# Antibody Fv variants against a ribonuclease P protein

The target is the protein component of ribonuclease P from Synechococcus sp., part of the enzyme that trims the 5′ ends of precursor tRNAs.

Target sequence: MVLPASMRLRGHRCFSRLHRSQRRHHGKWMVLRQIKRDRTLLRSELRSQHDTTCRCALVISNKVSKRAVRRNRLRRLLHNHLRQRLEQRTDLAGTWLLFSLRPDAAEAEPAQLLEECDSLLKIAGLER

Starting Fv: VH: QITLKESGPTLVKPTQTLTLTCTVSGFSLTSRSVHWIRQPPGKALEWLGVIYITGDTRYNAAFMSRLTITKDNSKNQVVLTMNNMDPVDTATYYCARLGNFILAFGYWGQGTLVTVSS VL: DIQMTQSPSSLSASVGDRVTITCKASQDVRLHLAWYQQKPGKAPKLLIYDADSRYTGVPDRFSGSGYGTDFTFTISSLQPEDIATYFCQQVFAMPRTFGQGTKLEIK

The two are predicted to dock like this:
């Protein structure tokens, strides 16, 4: 299961802005960055789009694994989790999130990746 | 050919510190994690801990107060240190690596029996 | 910790028999379960990963099934060289935990 289109964050300008964010939360296997939505970074036809919850992106570089099969397993695991945790969070509309995996994530236990994801959301003030 | 081999003392006295070295070949410690697992005679295997690619470690909570795992990437060595050994720690100690693209242990050392007695 | 309980703890069977061993996890581990063979004095050998996938070089008489908490390992036609202890392991959560093993003897 992948993130629904309504939860996907896309666009180089959006990612560049998130990479510069001072709201960064570091875990053992991933880093969470967050910003408030900036509509000026969107293409003009998308600037009026309605958000029902936050938008998320997940970065899994070749340094995590050079094998697409393994990267796709990690992507499916975390996307399914993020969807289940955030899809109904209408209070998070207008928040943009970027999760970046560290190389150790390639061999980490699935439960630990999910627990860290939840811990980072809590530290970021986005989960109870 | 991927190999792991445990080395170190086979007899340790109670309260002493055990140091075991896992020497690896056929892969790089910069690309794969290495785990330590032990098996008391006639009993189930017990996972001790892991050292990841970056050098970060995670330990089984049952052992973490006396367990340290370190590595030297250039020497292809992973070192297990376990303080305050007790006769109940008598076991065969293994180092192991995950199989390619899976989370199960596809590669094991031959193991080394460590006896803790006076 | 997730406890892994195997049944039976030991069993005797004849060459050619179908052998079945079960493993129960105390919590949902999804498909993240492995089966190993261990002969006396030797390191474990991986047979099955992801509940039902044979590892490289493993004969097709060895198979696994299950999802969640209840898992089954089967030897379809027992061979003399299959004398060993067999055990499961969950790889879903830390600490990784192993079943106590099933000792298989041939009569």
């Amino acid at each position: 299961m992948v993130l629904p289109a309504s939860m996907r964050l896309r666009g180089h300008r959006c990612f560049s802005r998130l990479h510069r964010s001072q709201r960064r939360h570091h875990g053992k296997w991933m880093v969470l960055r967050q910003i408030k939505r900036d509509r000026t970074l969107l293409r003009s036809e998308l600037r009026s789009q309605h958000d029902t919850t936050c938008r998320c992106a997940l970065v899994i570089s070749n340094k995590v694994s050079k094998r697409a099969v393994r990267r796709n397993r990690l992507r499916r695991l975390l996307h399914n989790h993020l969807r289940q945790r955030l899809e109904q969070r209408t209070d998070l509309a207008g928040t943009w999130l970027l999760f970046s995996l560290r190389p150790d994530a390639a061999e980490a236990e699935p439960a630990q990746l999910l627990e860290e994801c939840d811990s980072l959301l809590k530290i970021a003030g986005l989960e109870r | 050919q991927i190999t792991l081999k445990e080395s170190g003392p086979t007899l340790v006295k109670p309260t002493q510190t055990l140091t075991l070295t896992c020497t690896v070949s056929g892969f790089s410690l910069t690309s794969r994690s290495v785990h330590w697992i032990r098996q008391p005679p006639g009993k189930a295997l017990e996972w001790l801990g892991v050292i990841y690619i970056t050098g970060d470690t995670r330990y089984n909570a049952a052992f973490m107060s006396r367990l340290t795992i370190t590595k030297d990437n250039s020497k292809n060595q992973v070192v297990l240190t376990m303080n305050n050994m007790d006769p109940v720690d008598t076991a065969t100690y293994y180092c192991a690596r995950l199989g390619n693209f899976i989370l199960a242990f596809g590669y094991w050392g031959q193991g080394t029996l460590v006896t803790v007695s006076s | 910790d997730i406890q892994m309980t195997q049944s039976p703890s030991s069993l005797s069977a004849s060459v050619g028999d179908r052998v079945t061993i079960t493993c129960k996890a105390s919590q949902d581990v999804r498909l993240h379960l492995a089966w190993y063979q261990q002969k006396p004095g030797k390191a474990p050998k991986l047979l099955i990963y992801d509940a039902d996938s044979r590892y490289t070089g493993v004969p097709d008489r060895f198979s696994g099934s299950g999802y969640g908490t209840d898992f089954t390992f089967t030897i379809s036609s027992l061979q003399p060289e299959d004398i060993a202890t067999y055990f499961c392991q969950q790889v879903f959560a830390m600490p990784r935990t192993f079943g106590q093993g099933t000792k298989l003897e041939i009569k």

The modelled site spans a loop bearing Lys28 and Trp29, a basic stretch from Val64 to Leu77, and an acidic and partly nonpolar stretch from Asp104 to Leu114. Binder residues are labelled heavy or light, and all others belong to the target. Numbering is sequential along each chain. Every structure and binding effect described here is computed, not measured.

## Heavy Ile53→Phe, heavy Phe101→Leu and light Phe92→Leu

In the starting Fv, the initial running best, heavy Ile53 makes a backbone hydrogen bond to Asp104 and heavy Phe101 rests against Arg67. Light Phe92 contacts Pro110 and Ala111, bonding backbone to backbone with the latter. The triple mutant should bind far less avidly than the running best. No reliable pose emerges, and the loss cannot be assigned to one edit.

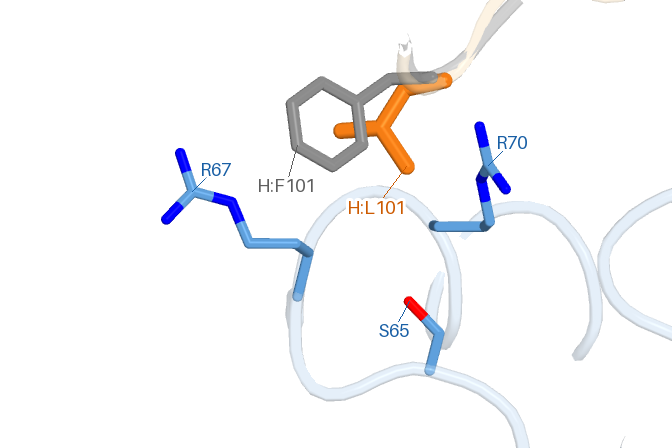
Heavy Phe101→Leu laid onto the earlier pose near Ser65, Arg67 and Arg70, with the old side chain gray, the new one orange and target residues blue. These views use one predicted model apiece and draw its polar contacts as dashes; the text goes by what most predictions agree on, which may be fewer bonds.

## Heavy Ser33→Met, heavy Arg58→Lys and light His32→Trp

Heavy Ser33 hydrogen-bonds to Glu107, heavy Arg58 lies against Trp29 and the like-charged Lys28, and light His32 contacts Pro110. The predicted effect of these edits on binding is neutral. Heavy Met33 meets Glu107 without hydrogen bonds, heavy Lys58 only grazes Gln112, and light Trp32 covers Arg70 and Pro110. Added packing may offset the lost bonds.

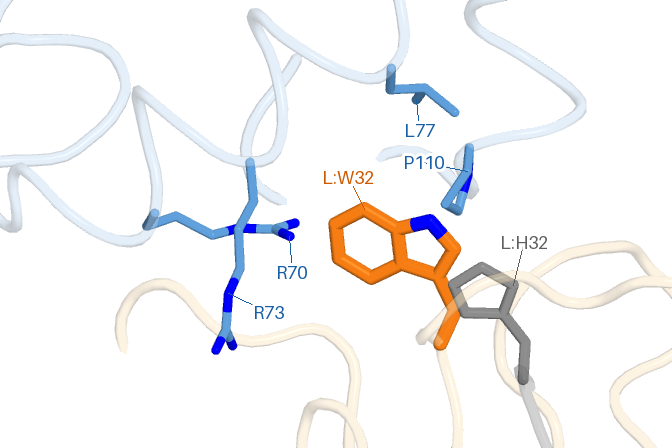
Light His32→Trp with Arg70, Arg73, Leu77 and Pro110.

## Heavy Arg32→Ser

Heavy Arg32 sits close to another positive charge, Arg70. Once serine is introduced, the Fv is predicted to bind neither more tightly nor more weakly. The serine just brushes Glu107, and heavy Ile53 loses its backbone bond to Asp104, which may cancel any relief from repulsion.

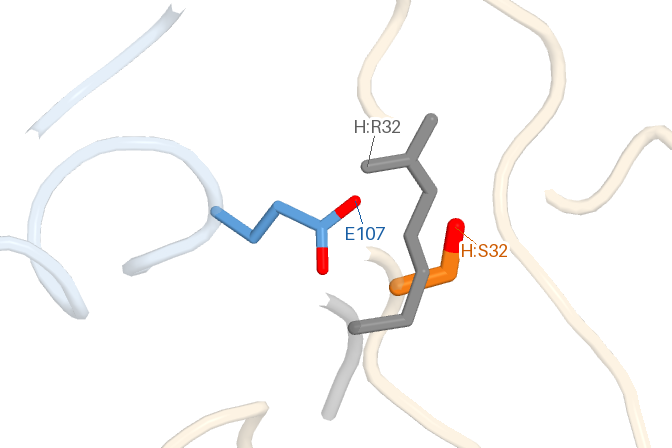
Heavy Arg32→Ser with Glu107.

## Heavy Ser33→Lys

Heavy Ser33, in CDR-H1, holds Glu107 through hydrogen bonds. With lysine here, the Fv is expected to hold the target far less firmly. The candidate has no dependable pose. Although lysine complements the glutamate's charge, it probably cannot reproduce serine's short-range bonding.

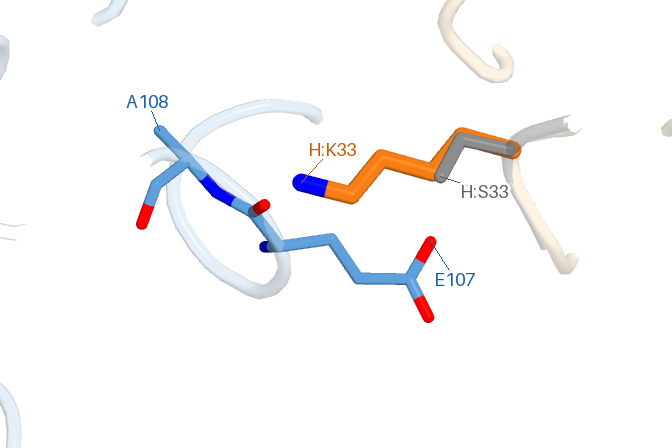
Heavy Ser33→Lys laid onto the earlier pose near Glu107 and Ala108.

## Heavy Phe101→Met

Heavy Phe101, in CDR-H3, lies against Arg67. Carrying methionine instead, the Fv is predicted to bind far worse than the running best. Its placement becomes uncertain. A flexible, neutral chain may be a poor substitute for an aromatic face beside arginine's positive charge.

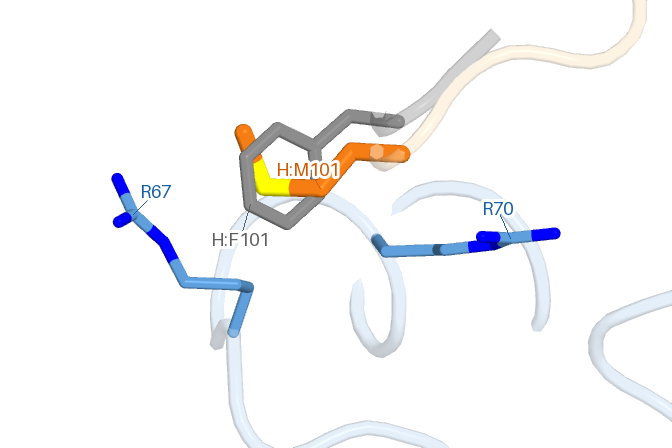
Heavy Phe101→Met with Arg67 and Arg70.

## Heavy Ile53→Val, heavy Thr57→Asp and heavy Phe101→His

Heavy Ile53 bonds to Asp104, heavy Thr57 grazes Lys28, and heavy Phe101 contacts Arg67. As modelled, this candidate binds more weakly than the running best. Heavy His101 keeps the Arg67 contact and hydrogen-bonds to Ser65, but heavy Val53 scarcely reaches Asp104 and heavy Asp57 finds no stable partner. Heavy Thr54 also loses its bonds to Asp104, so a loosened CDR-H2 may explain the decline.

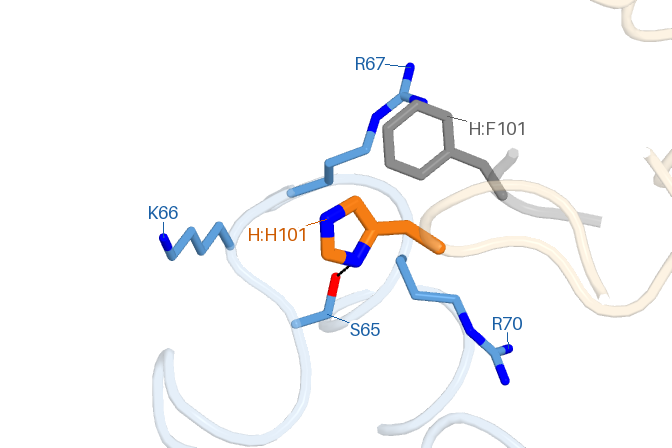
Heavy Phe101→His with Ser65, Lys66, Arg67 and Arg70.

## Heavy Ile53→Tyr

Heavy Ile53, in CDR-H2, makes a backbone hydrogen bond to Asp104. The tyrosine mutant should bind far less avidly than the running best. No trustworthy pose shows why, though a bulky ring may crowd the loop's approach to the target.

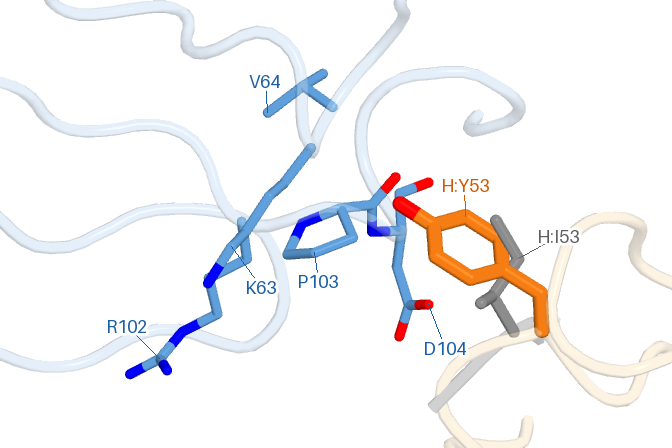
Heavy Ile53→Tyr laid onto the earlier pose near Lys63, Val64, Arg102, Pro103 and Asp104.

## Heavy Arg32→Tyr, heavy Leu103→Tyr and light Asp50→Glu

Heavy Arg32 is near Arg70, heavy Leu103 sits against Glu107 and Pro110, and light Asp50 forms a salt bridge with Arg73. The computed effect on binding is strongly unfavorable. The complex has no well-defined arrangement. Crowding by heavy Tyr103 is plausible, but the other edits may also contribute.

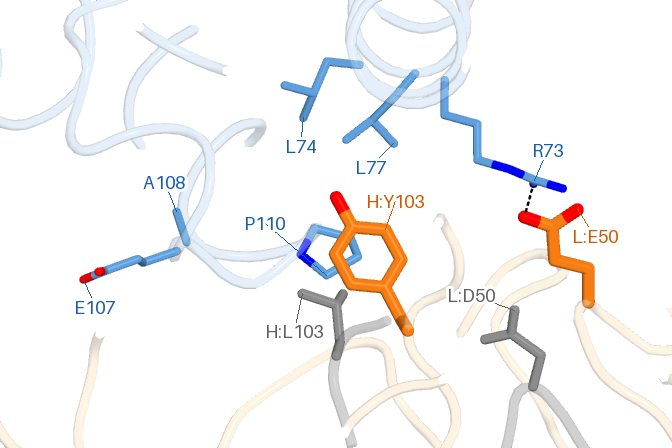
Heavy Leu103→Tyr and light Asp50→Glu with Arg73, Leu74, Leu77, Glu107, Ala108 and Pro110.

## Heavy Ile53→Ser, heavy Leu103→Ser and light Ala93→Ser

Heavy Ile53 bonds to Asp104, heavy Leu103 contacts Glu107 and Pro110, and light Ala93 skims Glu109, Ala111 and Gln112. Once the three serines are introduced, the Fv is expected to become a much weaker binder. It cannot be placed reliably. Losing the nonpolar bulk of heavy Leu103 is one possible cause.

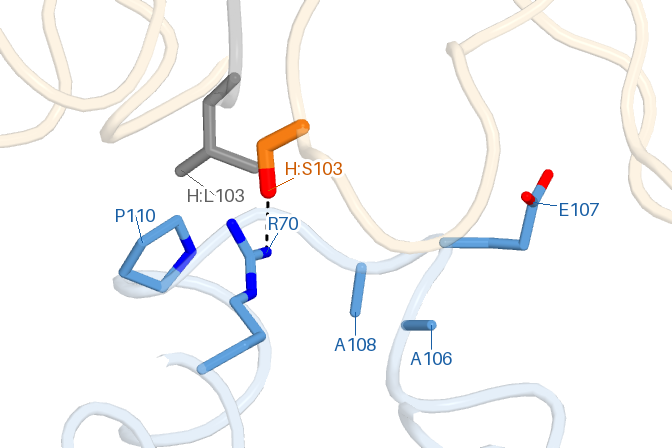
Heavy Leu103→Ser with Arg70, Ala106, Glu107, Ala108 and Pro110.

## Heavy Phe101→Asp

Heavy Phe101 presents an uncharged ring to Arg67. With aspartate here, the Fv is predicted to hold the target far more firmly, and this candidate becomes the running best. Heavy Asp101 stays against Arg67 and adds a salt bridge to it. Elsewhere, heavy Arg32 pairs with Glu107, and heavy Ile53 trades its Asp104 bond for contact with Pro103. A negative charge likely suits this basic loop better than phenylalanine's ring or methionine's neutral chain.

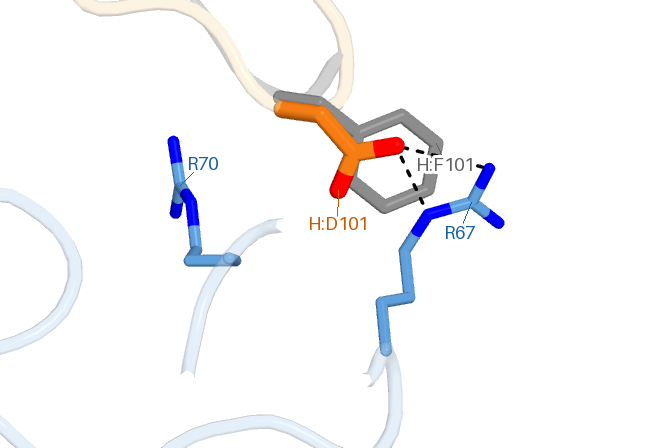
Heavy Phe101→Asp with Arg67 and Arg70.

## Heavy Gly99→Leu, heavy Leu103→Trp and light Arg30→Gly

Heavy Gly99 grazes Arg70, heavy Leu103 contacts Glu107 and Pro110, and light Arg30 brushes Leu77 and Leu114. Carrying these edits, the Fv is computed to bind far worse than the running best. No convincing pose results. Two enlarged side chains may overfill the space around CDR-H3, although neither is tested alone.

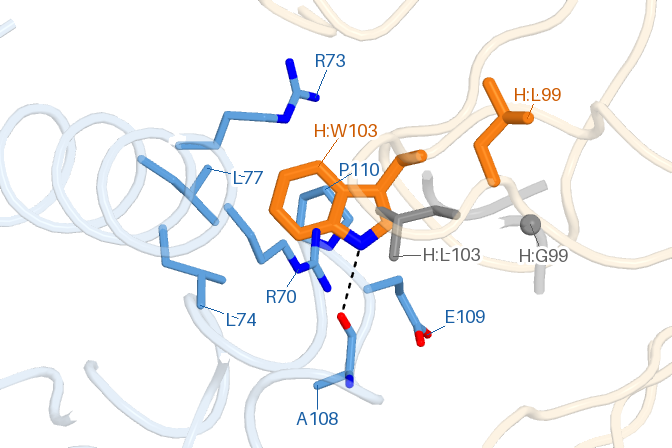
Heavy Leu103→Trp and heavy Gly99→Leu with Arg70, Arg73, Leu74, Leu77 and Ala108 to Pro110.

## Heavy Ile102→Val

Heavy Ile102 makes only marginal contact with Arg70. In the prediction, this candidate binds about as strongly as the running best, which is retained. The valine has no consistent partner, suggesting a peripheral position. Nearby changes may balance, as heavy Asp101 gains contact with Val69 and Arg70 while light Asp50 loses its bridge to Arg73.

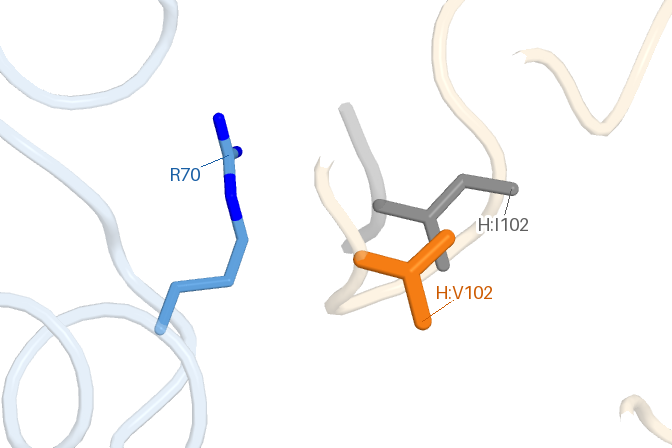
Heavy Ile102→Val with Arg70.

## Heavy Thr54→Asp

Heavy Thr54, in CDR-H2, touches Asp104 and hydrogen-bonds to it. The aspartate mutant should bind more avidly than the running best, and the edit is carried forward. Heavy Asp54 gives up Asp104 for a salt bridge with Lys28, and heavy Asp101 gains a hydrogen bond to Ser65. Two like-charge encounters disappear, heavy Asp56 with Asp104 and heavy Arg32 with Arg70. Better charge matching probably outweighs the lost bonds.

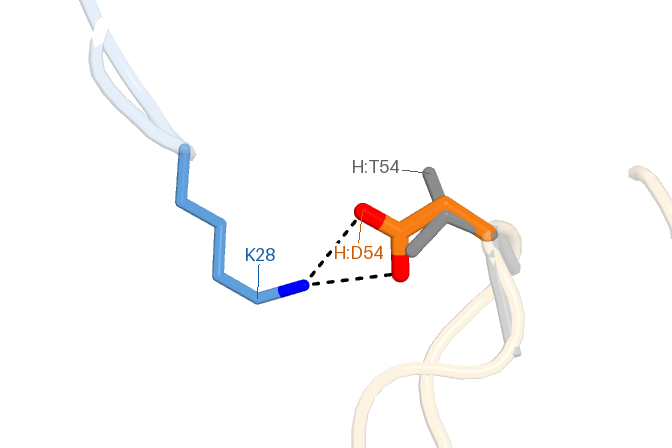
Heavy Thr54→Asp with Lys28, the old binder laid onto the new pose.

## Light Leu31→Glu, light His32→Trp and light Met94→Leu

In the running best, light Leu31 lies against Arg73, light His32 against Pro110, and light Met94 against Gln112. The predicted effect on binding is favorable, and all three edits are carried forward. Light Glu31 forms salt bridges with Arg73 and Arg76, light Trp32 spans Arg73, Leu77 and Pro110, and light Leu94 contacts Glu109 and Gln112. Charge pairing and broader packing along the basic helix may both help, but no edit can be credited individually.

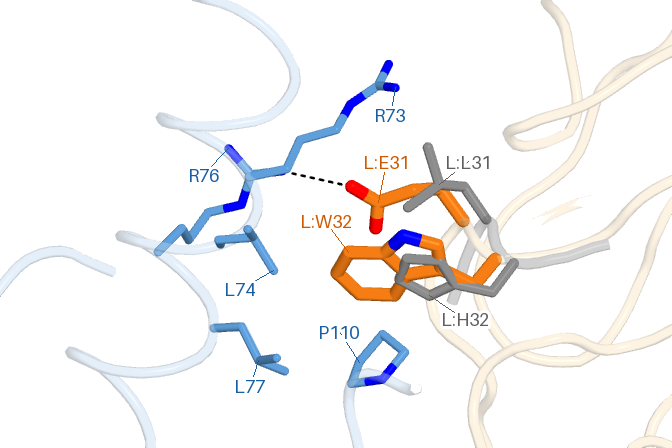
Light His32→Trp and light Leu31→Glu with Arg73, Leu74, Arg76, Leu77 and Pro110.

## Heavy Ser33→Met, heavy Ile53→Ser and light Arg30→Gln

Heavy Ser33 hydrogen-bonds to Glu107, heavy Ile53 now rests on Asp104 and Glu107, and light Arg30 skims Leu77 and Leu114. Once these edits are introduced, the Fv is predicted to become a weaker binder. Heavy Met33 touches Glu107 without bonding, heavy Ser53 hardly reaches Asp104, and light Gln30 grazes Leu77. A poorer fit to the acidic stretch is the likely reason.

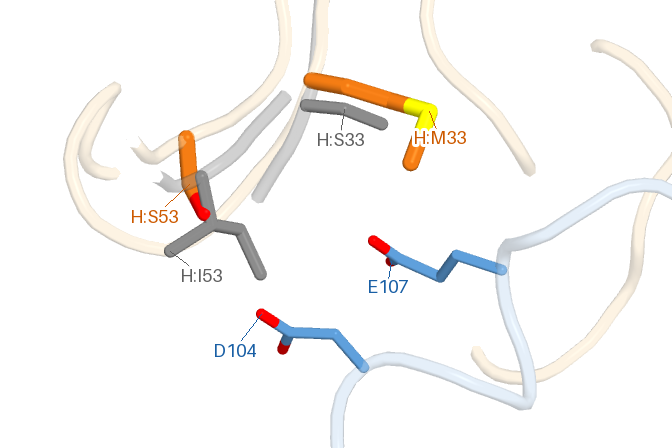
Heavy Ser33→Met and heavy Ile53→Ser with Asp104 and Glu107.

## Light Leu94→Asn

Light Leu94, in CDR-L3, contacts Glu109 and Gln112. With asparagine, the Fv is expected to hold the target about as firmly, so leucine stays. Light Asn94 keeps the Glu109 contact and adds a hydrogen bond to it but leaves Gln112, apparently an even exchange.

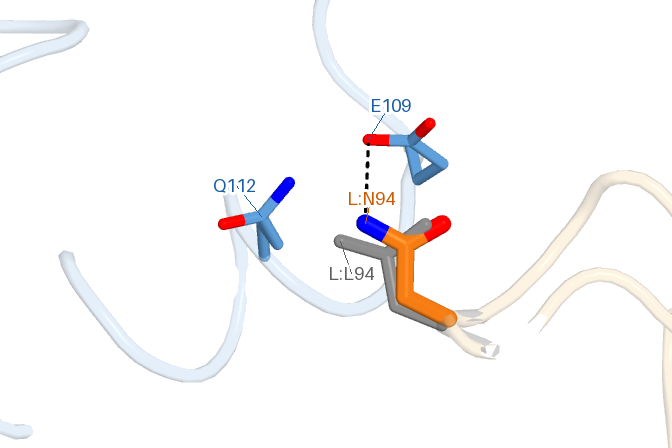
Light Leu94→Asn with Glu109 and Gln112.

## The final design and the target's preferences

The best design overall carries heavy Thr54→Asp, heavy Phe101→Asp, light Leu31→Glu, light His32→Trp and light Met94→Leu. It is predicted to bind far better than the starting Fv, and its interface is modelled with confidence.

Final Fv: VH: QITLKESGPTLVKPTQTLTLTCTVSGFSLTSRSVHWIRQPPGKALEWLGVIYIDGDTRYNAAFMSRLTITKDNSKNQVVLTMNNMDPVDTATYYCARLGNDILAFGYWGQGTLVTVSS VL: DIQMTQSPSSLSASVGDRVTITCKASQDVREWLAWYQQKPGKAPKLLIYDADSRYTGVPDRFSGSGYGTDFTFTISSLQPEDIATYFCQQVFALPRTFGQGTKLEIK

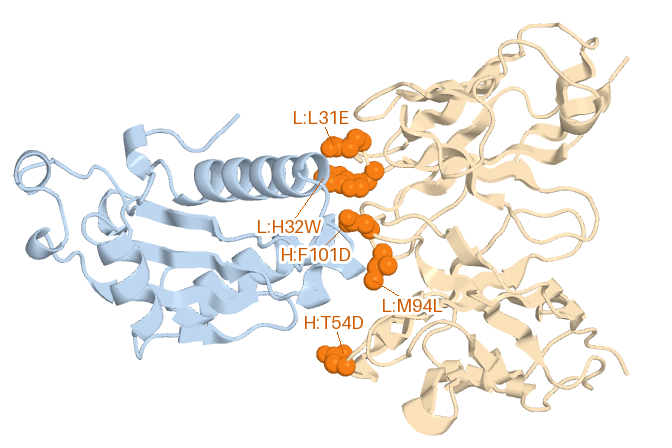
The whole final complex, with the target pale blue, the binder pale orange and side chains that differ from the start as orange spheres.

The predictions chiefly favor acidic side chains facing the target's basic residues. Single edits support heavy Asp101, which bridges Arg67 and Arg70 in the final model, and heavy Asp54, which pairs with Lys28. Light Glu31, opposite Arg73 and Arg76, fits this pattern, though its support comes from a combined change.

Along the acidic stretch, the favored design keeps a small hydrogen-bonding residue, heavy Ser33, at Glu107 and a positive one, light Arg96, at Glu109. Heavy Tyr52 bonds to Glu109 and Gln112, while the nonpolar surfaces of heavy Leu103, light Trp32 and light Phe92 surround Pro110. Heavy positions 32 and 102 and light position 94 each tolerate the substitution tested alone.

The predictions disfavor lysine at heavy 33, tyrosine at heavy 53 and methionine at heavy 101. Every candidate that replaces heavy Ile53 or heavy Leu103 also fares worse, so these medium-sized aliphatic residues seem best kept, although most of that evidence comes from combined edits.